The target was a 4-carboxymuconolactone decarboxylase from Actinomycetota.

Target sequence: MIAGRDDQATTLDGHLRPLAAAIPEARLAVVSGAAHLAPLERPAEVSALLAELLDGPDPAAPGRPTVPNPDPEPPMSQPPLDEDGLRVRREVLGDAHVDRALADSTPFSAPFQQFVTRTAWGDVWSRPGLDRRARSVATLAALVSLRAEHELPMHVRAAIRHGLTPEEIAETLLHTALYAGLPAANRAFAIAQETLREDGLLE

Starting nanobody, numbered sequentially along the chain: QVQLVESGGALVQPGGSLRLSCAASGFDFSKGVHRWYRQAPGKEREWVAGMFRSDDEISYEDSVKGRFTISRDDARNTVYLQMNSLKPEDTAVYYCNVLRYGEYWGQGTQVTVSS

Co-folded model of the target and the binder:
């Protein structure tokens, strides 16, 4: 944590010291001559303190694996997948789907799987501000608009898993047609219908 | 006409086990999607587990994975939720949900986990 000694908006002893003490491994630094907005007033000093903090005991430093190798361990061929992202991916797409995707991973595709697992699943799908049902509606609309047809079946199933009905999926596609165009929507209806029939949800 | 009847809800101590049943009448469970939801007091209903009957794909909400198991008995048109290692946070009304040519809900069964 970094504070300006002359900062009128936040007192050092009243607020920042108790906060720093409550956070394990936090460091408190006082930048002399700053009244408020220390990064704007003393950028070189703040940058130096941030560089020192980034070199500390934090194993999550940019460009580094999160799992160091302190003693003899088997060689790692790839970084492990993000645990929170993988958990969310399984909740949304189903364990069997994810097991197949992981079993099909290759050294060529593994960096993309790591990226998708961390970003899509760990950073976005995991957020509480929009529920999984609404995220599925948005995802279906986007995939239709992009003509990402190979992705539609799994997201139709994901939508069903988390509470949409076939009627609500049809309403989503119909609404999307207004903005994505009739050819894209016609294809999406065909794919969704086939997926839903395979699962016994339509005759 | 389709009816779903849940049973098996009870009061249990933390760490205990229960098995919930969802018996269906009015159609065969050979296809469709079976889901379990729960609703705690003052909270919205939340998805707990699901099974696609066509290929037996099963998924669980993370907080119950490893503790709850969804299964079925096709001869009895019944789906189960085996609940192990129960926690006070699992206290809720549990609802059976079936999707096949329509969406159907059971009446709910109360599960209370308290010492």
């Amino acid at each position: 944590m970094i504070a300006g000694r002359d900062d009128q908006a936040t007192t050092l002893d009243g607020h920042l010291r108790p906060l720093a003490a409550a956070i394990p491994e936090a460091r408190l630094a006082v930048v002399s001559g700053a009244a408020h907005l220390a990064p704007l007033e003393r950028p070189a000093e703040v940058s130096a303190l941030l560089a020192e903090l980034l070199d500390g005991p934090d194993p999550a430093a940019p460009g580094r694996p999160t799992v160091p190798n302190p003693d003899p361990e088997p060689p790692m061929s790839q970084p492990p997948l993000d645990e929170d992202g993988l958990r969310v991916r399984r909740e949304v797409l189903g364990d069997a789907h994810v097991d197949r995707a992981l079993a099909d991973s290759t050294p060529f595709s593994a960096p993309f799987q790591q990226f998708v697992t961390r970003t899509a699943w760990g950073d976005v799908w995991s957020r509480p501000g929009l529920d999984r049902r609404a995220r599925s509606v948005a995802t279906l609309a986007a995939l239709v608009s992009l003509r990402a047809e190979h992705e539609l079946p799994m997201h139709v199933r994901a939508a069903i898993r988390h509470g949409l009905t076939p009627e609500e999926i049809a309403e989503t596609l119909l609404h999307t047609a207004l903005y994505a165009g009739l050819p894209a929507a016609n294809r999406a209806f065909a794919i969704a219908q086939e997926t839903l029939r395979e699962d016994g949800l339509l005759e | 006409q389709v009816q779903l009847v849940e049973s098996g809800g009870a009061l249990v101590q933390p760490g205990g086990s229960l098995r919930l049943s969802c018996a269906a009448s009015g159609f065969d469970f050979s296809k469709g999607v079976h889901r379990w939801y729960r609703q705690a007091p003052g909270k919205e209903r939340e998805w707990v587990a699901g099974m696609f009957r066509s290929d037996d794909e099963i998924s669980y909400e993370d907080s119950v994975k490893g503790r709850f198991t969804i299964s079925r008995d096709d001869a009895r048109n019944t789906v189960y939720l085996q609940m192990n290692s129960l926690k006070p946070e699992d206290t809720a009304v549990y609802y059976c949900n079936v999707l096949r040519y329509g969406e159907y809900w059971g009446q709910g069964t109360q599960v209370t986990v308290s010492s």

All structures and binding outcomes described here were computed, not measured.

## Variant 1: S54R

S54R probably impaired binding severely, according to the prediction. In the starting nanobody, Ser54 of CDR2 formed a hydrogen bond with Asp199, on a target helix. Arginine might have paired with that acid, but the variant could not be placed reliably on the target, suggesting that the long side chain did not fit this arrangement. The starting design remained the parent sequence, the best so far and the basis for the next change.

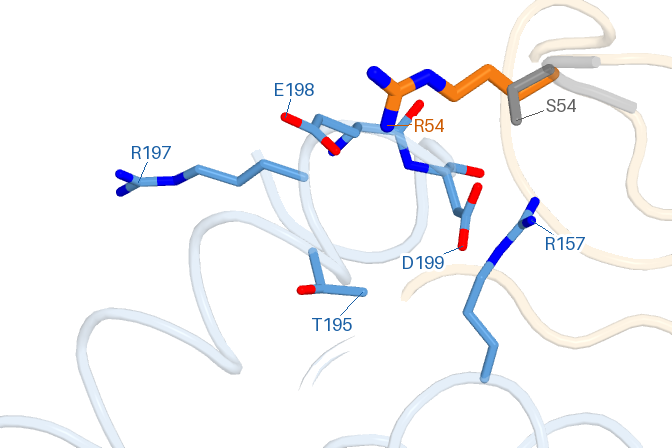
S54R overlaid on the parent pose near target Arg157 and Asp199, with the old side chain gray, the new one orange and target residues blue. The close-ups each come from a single predicted structure, whose polar contacts are dashed; the text goes by what most predictions agree on, which may be fewer bonds.

## Variant 2: F52N, R100Y, Y101K

The predicted affinity of the F52N/R100Y/Y101K variant increased. In CDR2, Phe52 had rested against target Arg157, Ile160, Arg161 and Asp199, whereas Asn52 only grazed Arg161. In CDR3, position 100 stayed peripheral, and Lys101 exchanged the tyrosine's packing on target residues 201 to 203 for a backbone hydrogen bond with Gly200.

The nanobody shifted, and its Gly102 gained a backbone bond with target Leu201. This main-chain pairing may have outweighed the lost aromatic packing, although no single change could be credited. All three were carried forward.

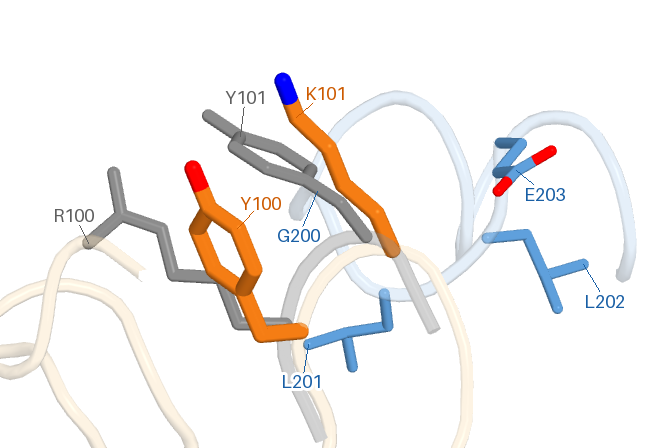
Y101K and R100Y beside target Gly200 to Glu203, with the old binder overlaid on the new pose.

## Variant 3: V33L, R35K, G102E

Making V33L, R35K and G102E lowered predicted binding sharply, leaving no dependable model of the complex. In the parent sequence, Val33 of CDR1 lay against target Leu201, Arg35 bonded to the backbone of Ile160 and Leu164, and Gly102 paired with Leu201. Lysine keeps arginine's charge but cannot span as many acceptors, and either of the other changes could have caused crowding. None was kept.

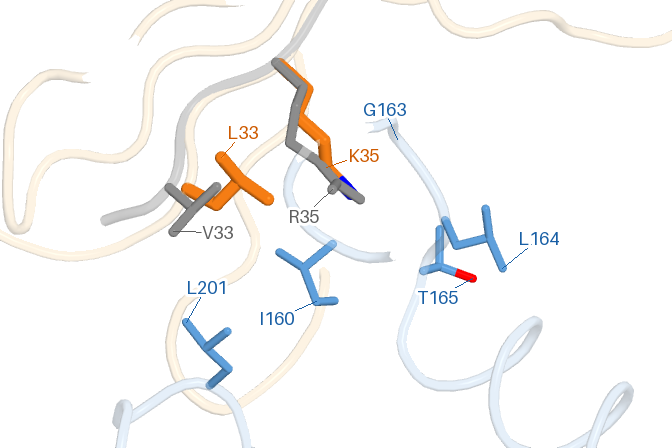
R35K and V33L overlaid on the parent pose near target Ile160, Leu164 and Leu201.

## Variant 4: S59I, L99E, E103G

The S59I/L99E/E103G variant was predicted to be a worse binder than the parent sequence. Leu99 of CDR3 had occupied a hydrophobic patch formed by target Ile160, Pro166 and Leu201. Glu99 retained only Pro166 and brought its charge near target Glu167, a plausible cost. Meanwhile, Ile59 traded a hydrogen bond to the backbone of target Arg161 for packing on Arg161 and His162, and Gly103 lost contact with Thr165. The changes were discarded.

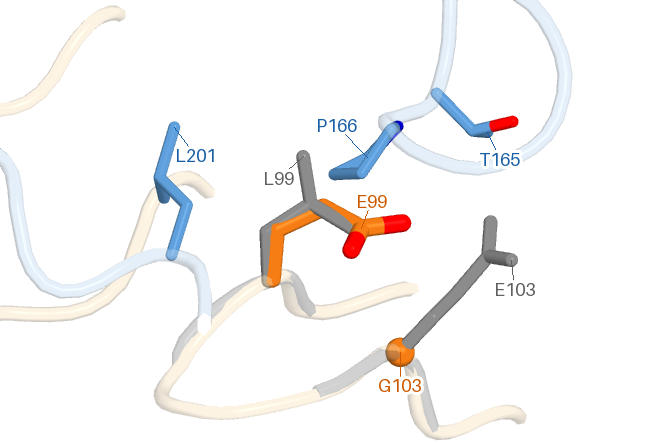
L99E and E103G near target Thr165, Pro166 and Leu201, with the old binder overlaid on the new pose.

## Variant 5: E57D, S59Y

E57D with S59Y probably made little difference to modelled binding. The shorter Asp57 preserved the CDR2 salt bridge to target Arg161 but no longer reached Gly94 or Asp95. Tyr59 packed against target Glu91 and Arg161 and still hydrogen bonded to the latter. Gains and losses may have cancelled, and the parent sequence was retained.

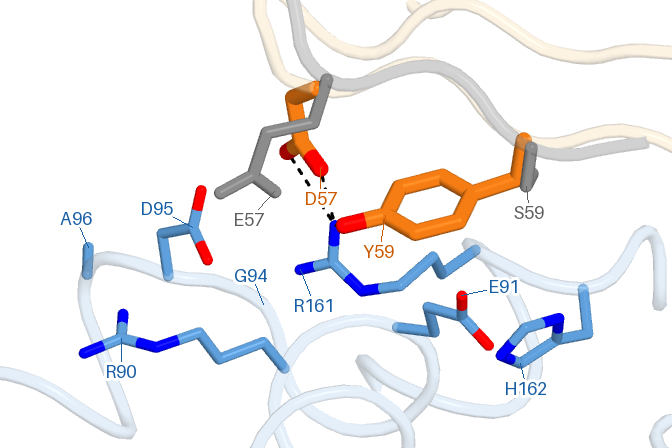
E57D and S59Y with target Glu91, Gly94, Asp95 and Arg161.

## Variant 6: N52R

The N52R variant's computed affinity rose. Asn52 had scarcely reached target Arg161, and Arg52 placed a second positive charge near it, which would ordinarily be unfavorable. Elsewhere, binder Lys101 gained a backbone bond with target Leu201, while Arg35 and Arg53 lost bonds to the backbone of target Ile160 and Asp199, respectively. These contacts did not readily explain the gain. N52R entered the parent sequence.

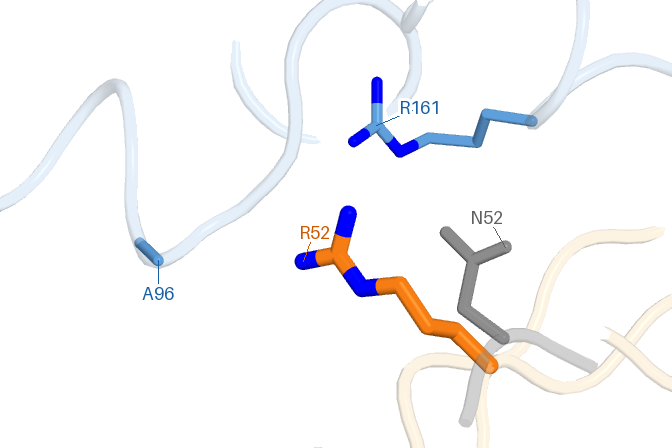
N52R with target Ala96 and Arg161.

## Variant 7: R35S, G102N

When R35S and G102N were made together, predicted binding fell steeply, and no credible pose emerged. Serine was probably too short to replace the bond from Arg35 to the backbone of target Leu164. Asparagine added bulk and restricted the backbone where Gly102 had paired with target Leu201. As in variant 3, both positions changed at once, so their effects could not be separated. Neither change was kept.

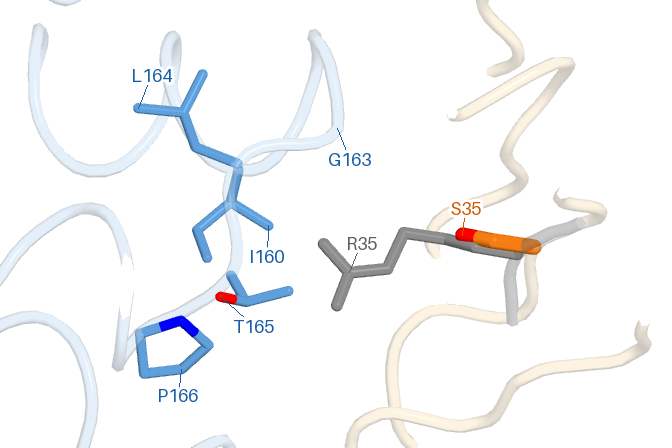
R35S near target Ile160, Gly163 and Leu164.

## Variant 8: R53V, D56N, E103T

The R53V/D56N/E103T variant was modelled as a better binder than the parent sequence. CDR2 positions 53 and 56 made no persistent target contact before or after. In CDR3, Glu103 had leaned on target Thr165, whereas Thr103 hydrogen bonded to Glu167. A neutral hydroxyl plausibly suited this acidic neighbor better than a carboxylate, though the change was not tested alone. Binder Arg35 also recovered contacts with target Ile160 and Gly163, while Lys101 lost its bond to Leu201. All three changes were carried forward.

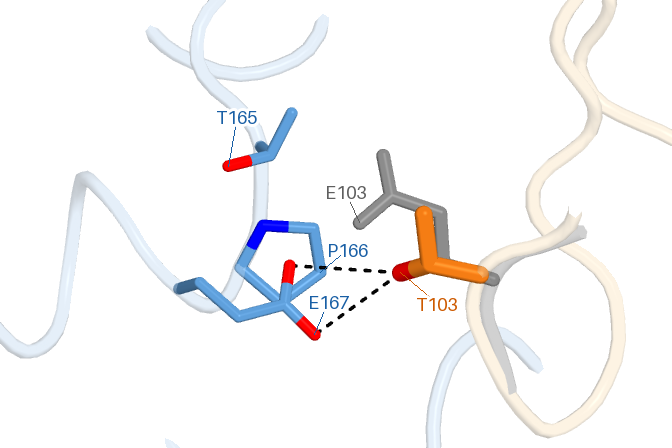
E103T with target Thr165, Pro166 and Glu167.

## Variant 9: S54R

In this background, S54R probably left predicted binding about the same. Ser54 no longer bonded to target Asp199, and Arg54 found no lasting partner either. The change that had been so damaging in variant 1 was apparently tolerated once this position had left the interface. The parent sequence kept its serine.

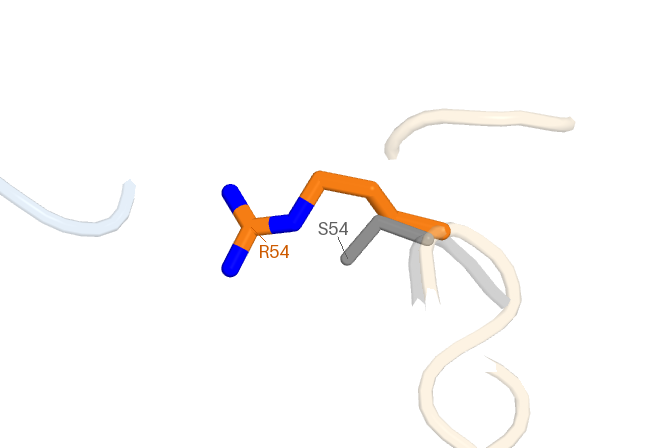
S54R, with no target residue close enough to be drawn.

## Variant 10: V33D, R52N

The V33D/R52N variant's predicted affinity increased. Val33 had packed on target Leu201, while Asp33 only brushed it and Ile160. The restored Asn52 lay against target Arg161, removing the like-charge pairing, and binder Asp55 gained a salt bridge to that arginine. Binder Arg35 moved a backbone bond from target Ile160 to Gly163.

Better charge matching around Arg161 may have helped. However, the opposite change at position 52 had been favorable in variant 6, so any such benefit apparently depended on the surrounding residues. Both changes were kept.

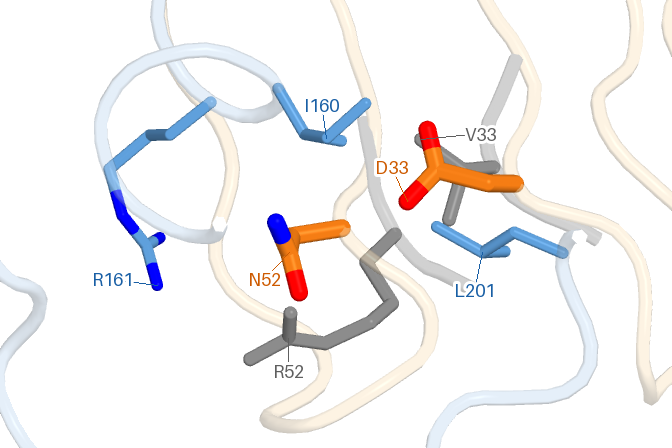
V33D and R52N with target Ile160, Arg161 and Leu201.

## Variant 11: D55S

Making D55S reduced predicted binding. Asp55 of CDR2 had formed a salt bridge with target Arg161, which the neutral Ser55 hardly reached. New bonds from binder Arg35 and Ser59 to the target backbone evidently did not compensate. Because this change was made alone, it gave good evidence for the value of the charge pair. Asp55 was retained.

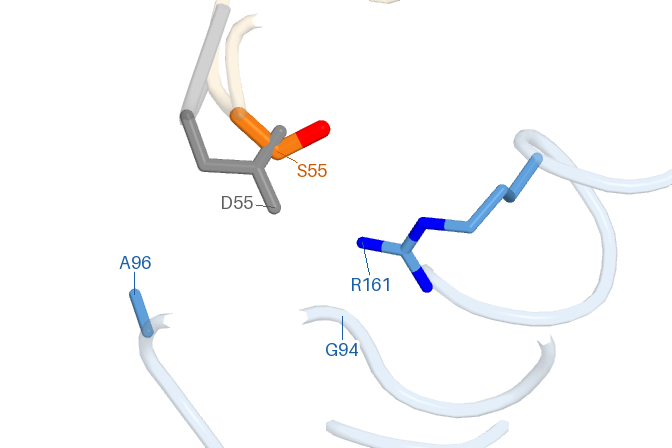
D55S with target Gly94, Ala96 and Arg161.

## Variant 12: N52D, G102W

The N52D/G102W variant was predicted to be a far worse binder than the parent sequence. Asp52 turned simple packing on target Arg161 into a salt bridge. Trp102, however, lost the glycine's backbone bond with target Leu201 and made only glancing contact with Leu201 and Glu167. Disrupted main-chain pairing seemed the likelier cause, although a third acid beside binder Asp55 and Glu57 could also have been costly. Both changes were dropped.

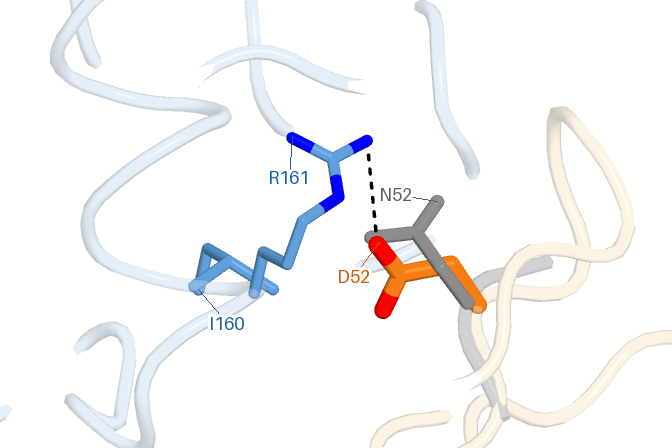
N52D with target Ile160 and Arg161.

## Variant 13: N52Y, V53P, T103N

N52Y, V53P and T103N together probably impaired modelled binding. Tyr52 extended the asparagine's contact, packing on target Ile160 and Arg161 and bonding to their backbone. Asn103 preserved the hydrogen bond with target Glu167, and Pro53 lost only faint contacts with Asp199 and Leu201. The contacts therefore did not account for the decline, though proline may have strained CDR2. The parent sequence was unchanged.

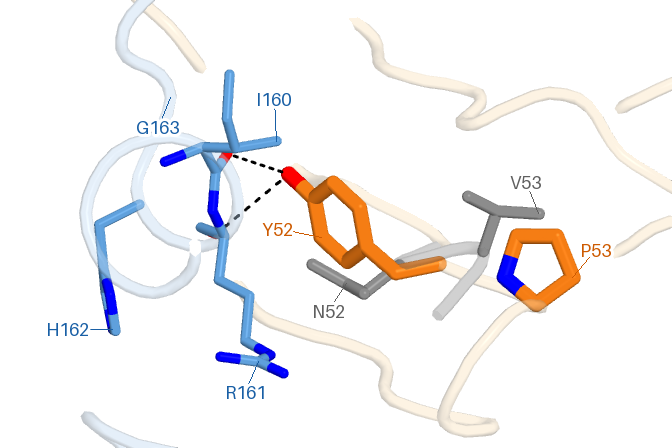
N52Y and V53P near target Ile160 to Gly163, with the old binder overlaid on the new pose.

## Variant 14: E57Y, G102I, T103I

The computed affinity of the E57Y/G102I/T103I variant decreased greatly, and its placement on the target was uncertain. Tyrosine could not reproduce the salt bridge from Glu57 to target Arg161, and isoleucine lacked the hydroxyl with which Thr103 had engaged target Glu167. Ile102 also put a branched side chain at the backbone pairing with target Leu201. Any of these could have contributed, and none was kept.

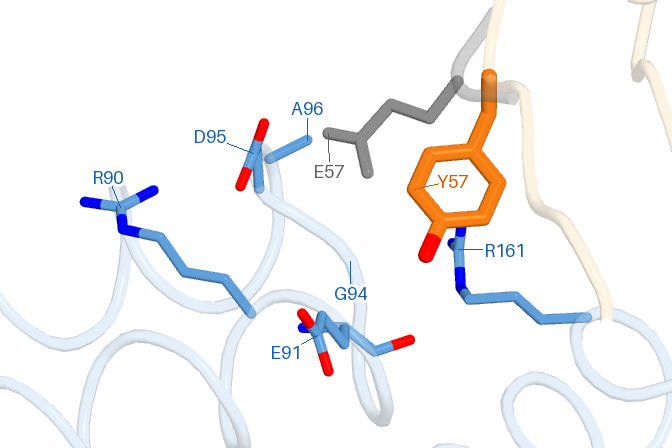
E57Y overlaid on the parent pose near target Gly94, Asp95 and Arg161.

## Variant 15: E57K, L99W

With E57K and L99W, predicted binding dropped markedly, and the nanobody adopted a different pose. Lys57 left target Gly94, Asp95 and Arg161 for Gly200 and the backbone of Arg197. Trp99 left the hydrophobic patch and bonded to target Glu167. Charge reversal beside Arg161 and excess bulk in the patch were both plausible causes. The changes were not carried forward.

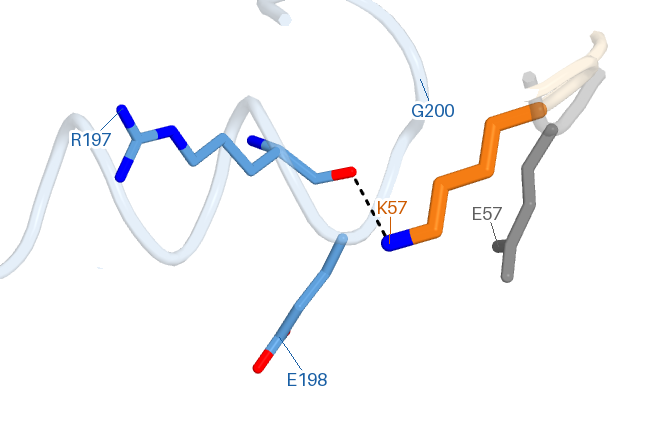
E57K near target Arg197, Glu198 and Gly200, with the old binder overlaid on the new pose.

## The resulting design

The best design was variant 10, which carried V33D, F52N, R53V, D56N, R100Y, Y101K and E103T. It was predicted to bind far better than the starting nanobody, with a confidently modelled interface.

Final sequence: QVQLVESGGALVQPGGSLRLSCAASGFDFSKGDHRWYRQAPGKEREWVAGMNVSDNEISYEDSVKGRFTISRDDARNTVYLQMNSLKPEDTAVYYCNVLYKGTYWGQGTQVTVSS

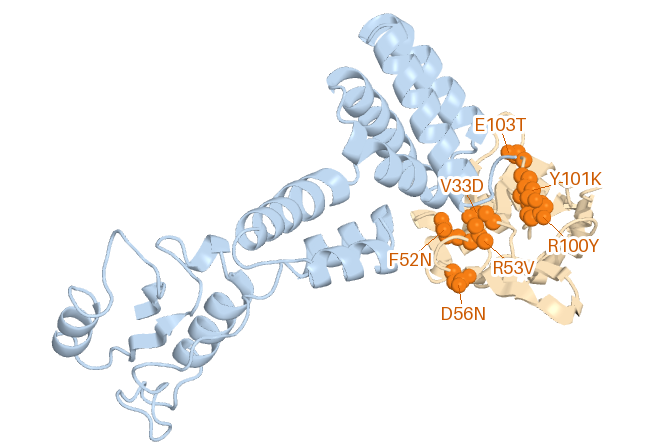
The whole final complex, with the target pale blue, the binder pale orange and side chains that differ from the start shown as orange spheres.

Against this target, the predictions favored acidic side chains at binder positions 55 and 57, both paired with target Arg161. Neighboring position 52 depended on context and ended as asparagine. Binder Arg35 and framework Tyr37 bonded to the backbone of the target's Gly163–Leu164 loop, with framework Trp47 packed alongside.

In CDR3, the predictions favored a medium-sized hydrophobic residue, Leu99, against target Ile160, Pro166 and Leu201. They also favored main-chain pairing of Lys101 and Gly102 with target Gly200 and Leu201, and a small, neutral hydrogen bond donor at position 103 facing target Glu167.

The predictions argued against removing either acid beside target Arg161, placing charge or great bulk at position 99, and replacing Arg35 or Gly102. Every variant lacking Gly102 fared far worse, although among these warnings only the loss of Asp55 was tested alone.